Antibody variants against a rhodanese domain-containing protein

The starting design was an antibody Fv that sat across a largely helical patch of a rhodanese domain-containing protein from Pseudomonadota, holding it with loops from both chains. All structures and outcomes here were computed rather than measured, and real binding may differ.

Target sequence: MNKLLFLFSLMIHTQLLSASELGAIDIPQMLEMKNRQNALIIDIRTEKEWAETGTIPHSVRLQFFDSRGSYDAEQWLSEMEKLRTSPNQPVVLVCRSGNRSEKAGNLLVQTFGLDNINHLQNGIQPWIQAGYATTQHCPGLLACKQ

Starting design: VH: QVQLQESGPGLVKPSETLSLTCTVSGFSKKPNYYHWVRQAPGKGLEWLGVIRSSGKATYNTPFTSRLTISVDTSKNQFSLKLSSVTAADTAVYYCARSGYSPGLHWGQGTLVTVSS VL: EIVLTQSPDFQSVTPKEKVTITCRASQSVDQYLHWYQQKPDQSPKLLIKHVSTLESGIPSRFSGSGSGTDFTLTINSLEAEDAATYYCQQSYVQPLTFGQGTKLEIK

Residues are numbered sequentially along each chain. Heavy-chain Y100, in CDR-H3, lay against target E74, L77, E81 and F112, while heavy-chain Y33, R52 and K56 engaged target F112, G113 and D115, respectively. Light-chain Y32 and Y92 covered the target helix around L107 and T111, and light-chain D30 hydrogen-bonded to target Y71. Each design below was compared with its parent, the best design up to that point.

Light-chain Q31L/Y92N was predicted to diminish binding sharply. In the parent, Y92 rested on target L107 and hydrogen-bonded through its backbone to target T111, whereas Q31 only grazed target Y71. The variant could not be placed reliably. Loss of the ring over L107 was a plausible cause, though the mutations were not separated.

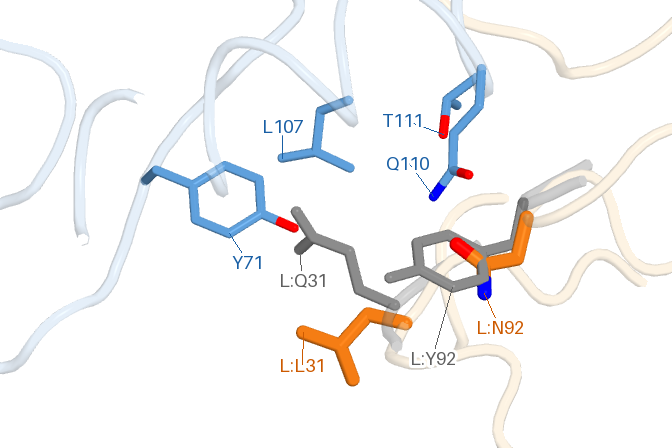
Light-chain Q31L/Y92N overlaid on the parent's pose near target Y71, L107 and T111, with old side chains gray, new ones orange and target residues blue. Only one of the repeated predictions is pictured each time, with dashes for its possible hydrogen bonds; the text counts only contacts that most of the models share.

Heavy-chain K56L/Y100N gave a large predicted loss. Leucine could not replace the salt bridge from K56 to target D115, and asparagine offered much less surface than the tyrosine between target E74, L77, E81 and F112. Either could have mattered, and no dependable pose emerged.

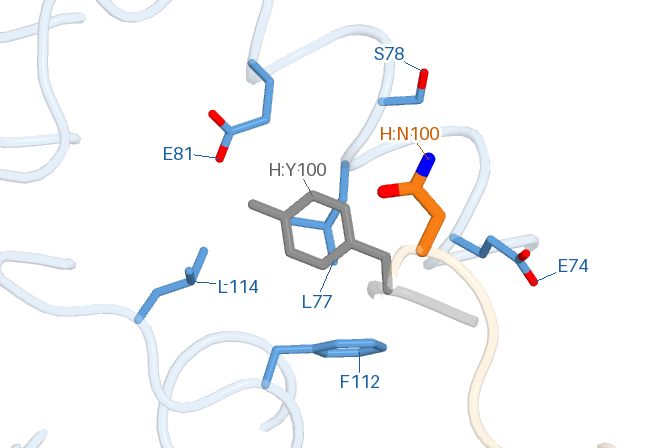
Heavy-chain Y100N overlaid on the parent's pose, with target E74, L77, E81 and F112.

With light-chain S91G/Y92W, predicted affinity was far lower. S91 had only brushed target T111, while Y92 had covered target L107, and the variant's placement was uncertain. Glycine may have loosened CDR-L3, or tryptophan may have been too bulky.

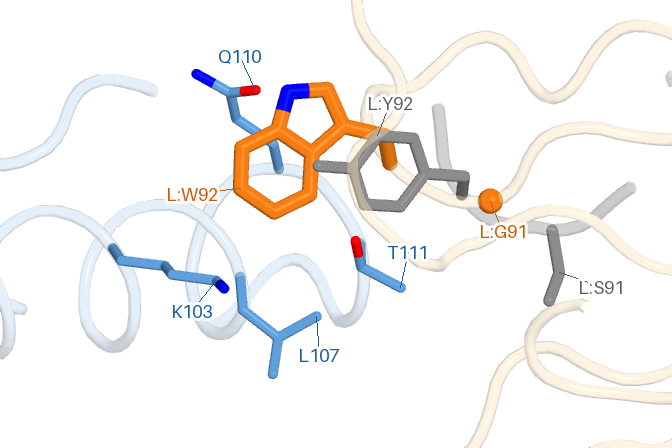
Light-chain S91G/Y92W beside target K103, L107, Q110 and T111.

Heavy-chain K30T with light-chain D30E/Y32F/Y92F was predicted to boost binding, and this design became the parent. Light-chain F32 kept the contacts with target L107, T111 and F112 and added Y71. Light-chain E30 and F92 preserved their predecessors' interactions, and heavy-chain position 30 stayed out of steady contact. Phenylalanine may suit this mostly nonpolar patch better than tyrosine, but no single mutation could be credited.

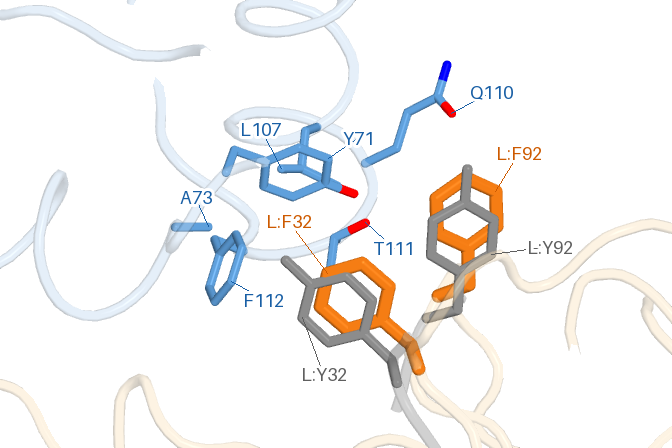
Light-chain Y32F/Y92F with target Y71, L107, T111 and F112.

Light-chain Q31W/F92S greatly reduced predicted binding. Q31 had by now settled against target Y71, and F92 lay on target L107. The variant had no reliable pose. Like asparagine earlier, serine removed the ring at position 92, although the bulky tryptophan could also have been responsible.

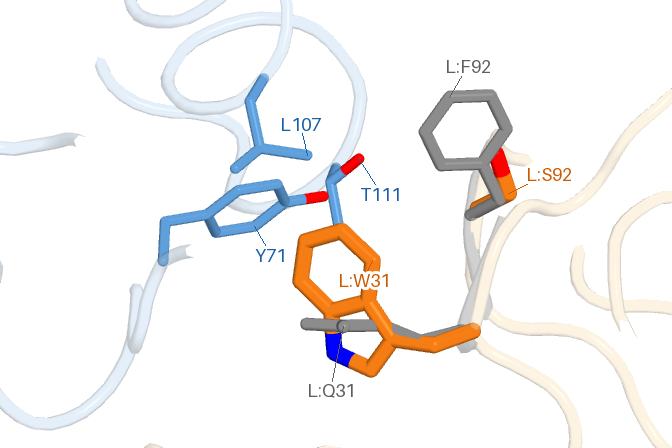
Light-chain Q31W/F92S overlaid on the parent's pose, with target Y71, L107 and T111.

Light-chain V93L/Q94R brought a predicted gain and was carried forward. Both old residues had merely skimmed target Q110. The longer L93 now packed against it, and R94 lay loosely along target Q110 to G113. The extra reach may have helped, but the pose also shifted, so the cause need not have been local.

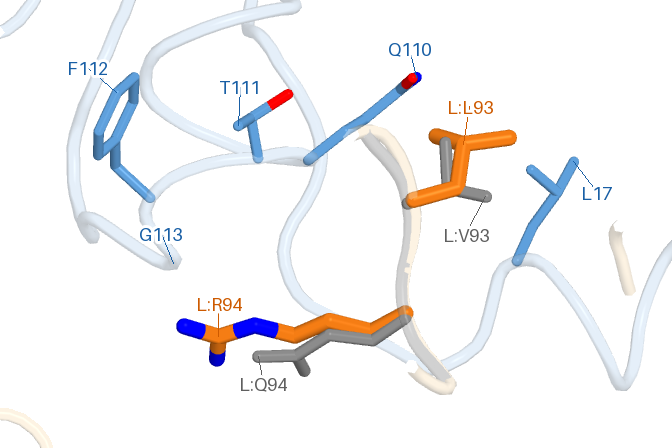
Light-chain V93L/Q94R near target Q110, T111, F112 and G113.

For heavy-chain K29G/S101T/P102A with light-chain S91A, predicted affinity was lower. T101 hydrogen-bonded to target E74 and packed against E74 and F112, where serine had made only glancing contact with E74. The other mutated positions contributed little contact before or after. However, heavy-chain Y33 lost its packing on target F112, and heavy-chain Y100 its packing on target E81, which may have outweighed the new contacts.

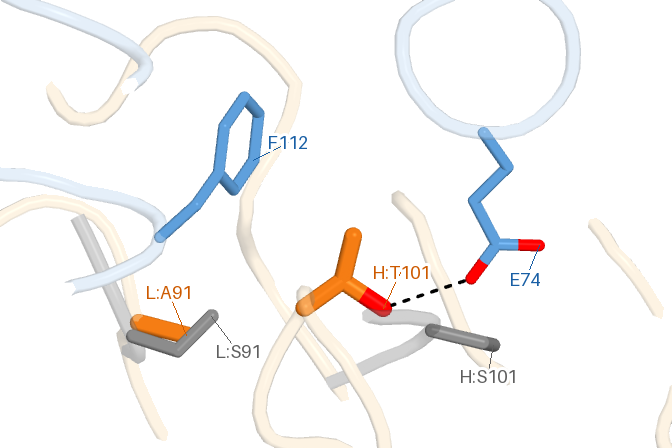
Heavy-chain S101T and light-chain S91A near target E74 and F112, with the parent overlaid on the new pose.

Heavy-chain S101T/L104D left predicted binding essentially unchanged, and the parent was kept. Here threonine only grazed target E74, as serine had, and neither residue at position 104 made a lasting contact. A new hydrogen bond from light-chain Q31 to the backbone of target Y71 brought no evident benefit.

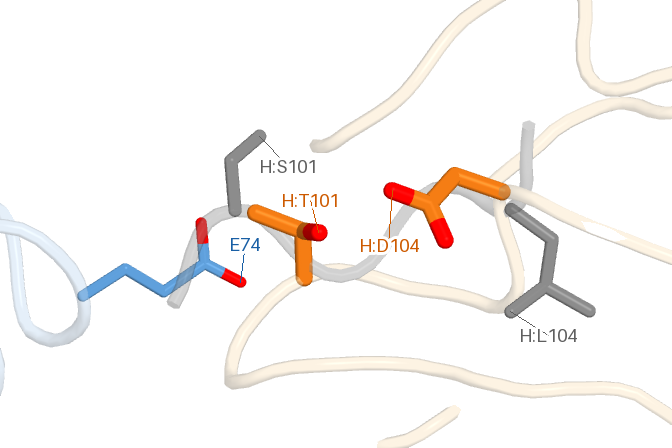
Heavy-chain S101T/L104D with target E74.

Heavy-chain Y33D/K56R with light-chain E30W/R94Y produced a large predicted loss. The antibody moved to another surface, with D33 on target T135 and Q136, R56 near E52, W30 on P28 and L31, and Y94 on G131 and A133. Gone were the hold of Y33 on target F112 and the salt bridges from K56 to target D115 and from E30 to target K103. Changing several anchors together probably cost the original site.

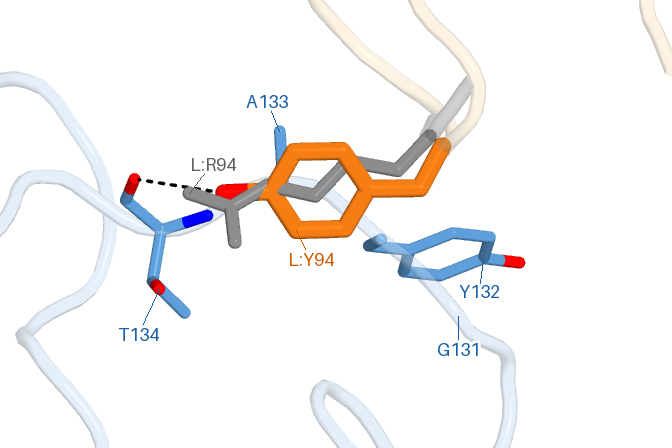
Light-chain R94Y near target G131 to T134, with the parent overlaid on the new pose.

Heavy-chain S101T with light-chain S91A was predicted to diminish binding strongly. T101 gained a hydrogen bond to target E74 and packing on F112, but heavy-chain Y100 lost its packing on those same residues. A91, like serine, scarcely reached target T111. Since S101T had been tolerated alongside L104D, suspicion fell on S91A or on the combination.

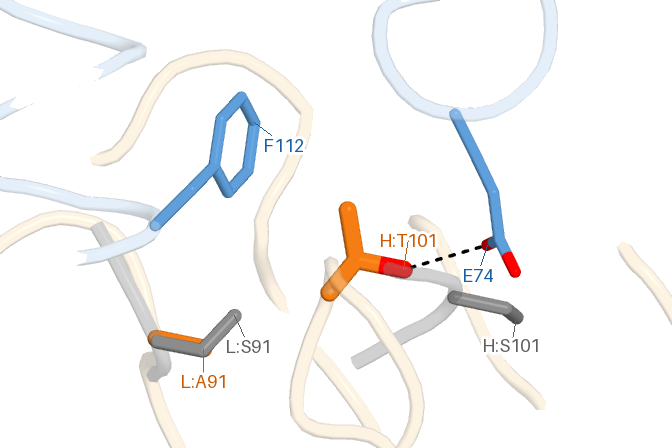
Heavy-chain S101T and light-chain S91A beside target E74 and F112, with the parent superimposed on the new pose.

Heavy-chain S28G/G103I improved predicted binding and gave the next parent. Neither position held a steady contact with the target before or after, so the contacts did not explain the gain. An effect on loop shape was possible.

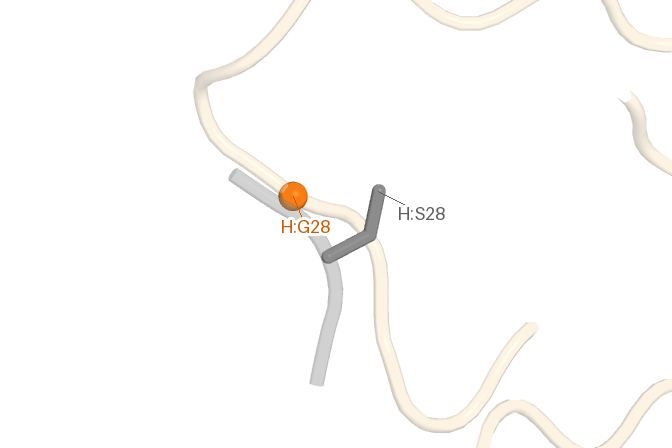
Heavy-chain S28G, with the parent overlaid on the new pose and no target residue close enough to draw.

Predicted affinity was much lower with light-chain E30V/F32R. Valine gave up the hydrogen bond to target Y71. Arginine formed a salt bridge with target E74 and stayed on T111 and F112, but lacked the ring's contacts with Y71 and L107. Light-chain Q31 also stopped packing on Y71. The new charge pair apparently could not make up for the weakened hold on this patch.

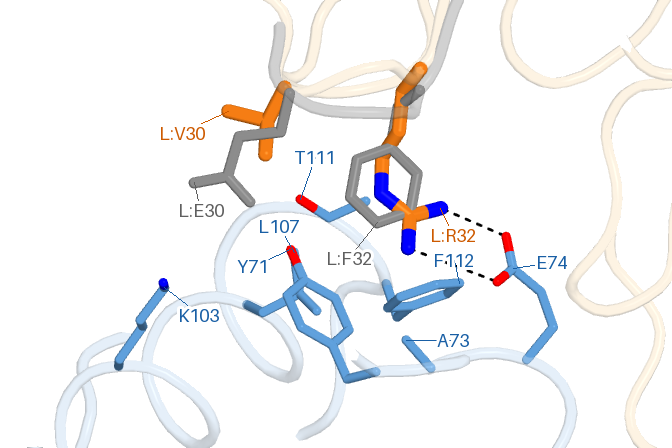
Light-chain E30V/F32R among target Y71, E74, L107, T111 and F112.

Heavy-chain R52L with light-chain E30V reduced predicted binding. R52 had hydrogen-bonded to the backbone of target G113 and paired with target D115, whereas leucine only brushed G113. Valine again lost the bond to target Y71. Both mutations removed polar interactions, so either could have contributed.

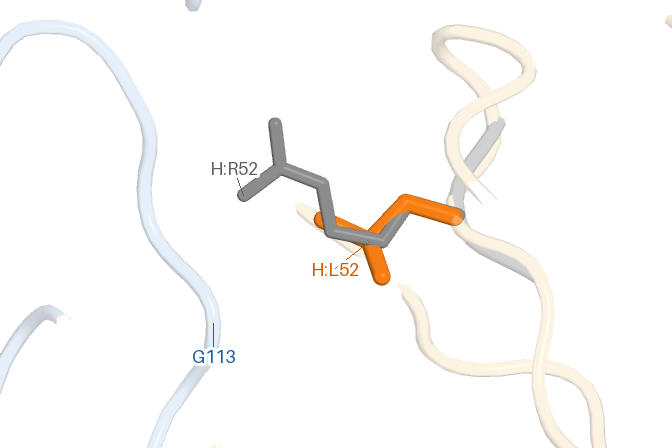
Heavy-chain R52L near target G113, with the parent overlaid on the new pose.

Light-chain E30W/F92Y led to a steep predicted loss. E30 had bonded to target Y71 and F92 had covered target L107, but the variant could not be placed with confidence. Tyrosine at position 92 had been compatible with the starting pose, which made E30W the likelier cause.

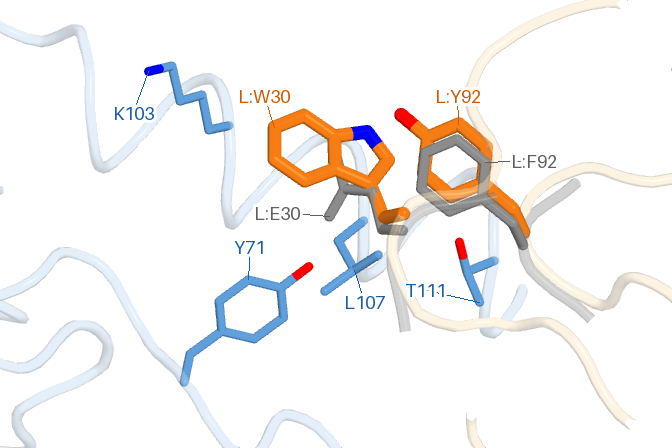
Light-chain E30W/F92Y with target Y71, K103, L107 and T111.

Heavy-chain Y100F with light-chain Q31F was predicted to diminish binding. F100 kept the ring's packing but, lacking the hydroxyl, lost the hydrogen bond to target E81. F31 lost glutamine's hydrogen bond and packing with target Y71. Elsewhere, light-chain H50 gained a bond to target E74, and heavy-chain R52 lost its bond to target G113. The missing polar contacts were a likely cause, though neither mutation was isolated.

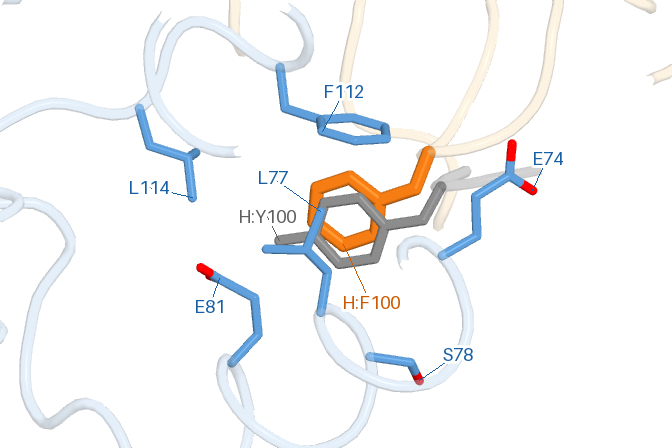
Heavy-chain Y100F among target E74, L77, E81 and F112.

With heavy-chain N32D/Y100K, predicted affinity was higher, and both mutations were kept. K100 lay against target S78 in place of tyrosine's broad contacts, while position 32 remained without a steady partner. Around them, heavy-chain P31 settled onto target L77 and S78, and heavy-chain R52 exchanged its bond to target G113 for a salt bridge with E81. The gain may have come from this rearrangement, or from added positive charge near the acidic target E74 and E81.

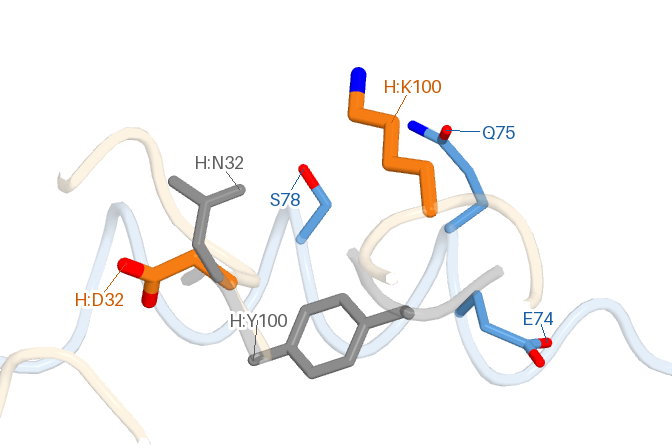
Heavy-chain N32D/Y100K near target E74, Q75 and S78, with the parent overlaid on the new pose.

Heavy-chain K56S with light-chain S91A sharply reduced predicted binding. K56 had bonded to the backbone of target G113 and formed a salt bridge with D115, and the short, neutral serine hardly reached either. Heavy-chain P31 slid from target L77 and S78 to E81, while heavy-chain K100 picked up target E74 and L77. The lost salt bridge was a plausible cause, but S91A, still only grazing target T111, had also appeared in earlier losses.

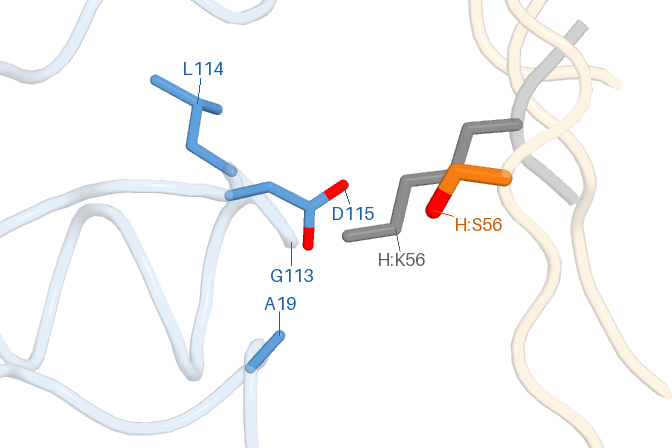
Heavy-chain K56S beside target G113, L114 and D115.

The best design overall carried heavy-chain S28G/K30T/N32D/Y100K/G103I and light-chain D30E/Y32F/Y92F/V93L/Q94R. Its predicted binding was far better than that of the starting design, and its interface was modelled with confidence.

Final design: VH: QVQLQESGPGLVKPSETLSLTCTVSGFGKTPDYYHWVRQAPGKGLEWLGVIRSSGKATYNTPFTSRLTISVDTSKNQFSLKLSSVTAADTAVYYCARSGKSPILHWGQGTLVTVSS VL: EIVLTQSPDFQSVTPKEKVTITCRASQSVEQFLHWYQQKPDQSPKLLIKHVSTLESGIPSRFSGSGSGTDFTLTINSLEAEDAATYYCQQSFLRPLTFGQGTKLEIK

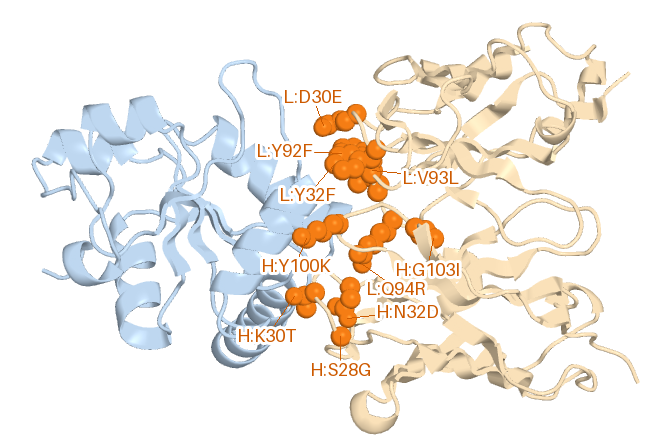
The whole final complex, with the target pale blue, the binder pale orange and side chains that differ from the start as orange spheres.

The predictions favored a nonpolar core ringed by polar contacts. At the core, light-chain F32 and F92 and heavy-chain Y33 supplied aromatic rings over target Y71, L77, L107, T111 and F112. On one side, acidic light-chain E30 engaged target Y71 and K103, and light-chain Q31 hydrogen-bonded to the backbone of Y71. On the other, basic heavy-chain R52 and K56 paired with target E81 and D115. Heavy-chain P31 and K100 on target S78, light-chain H50 on target E74 and light-chain R94 on the backbone of target F112 completed the interface. Heavy-chain position 100 did not need a ring, at least with lysine there and aspartate at heavy-chain position 32.

The predictions disfavored designs with small polar residues or tryptophan at light-chain 92, hydrophobic residues at light-chain 30 or 31, arginine at light-chain 32, glycine or alanine at light-chain 91, or no positive charge at heavy-chain 52 or 56. Every design changed several residues together, so these preferences are inferences from combinations.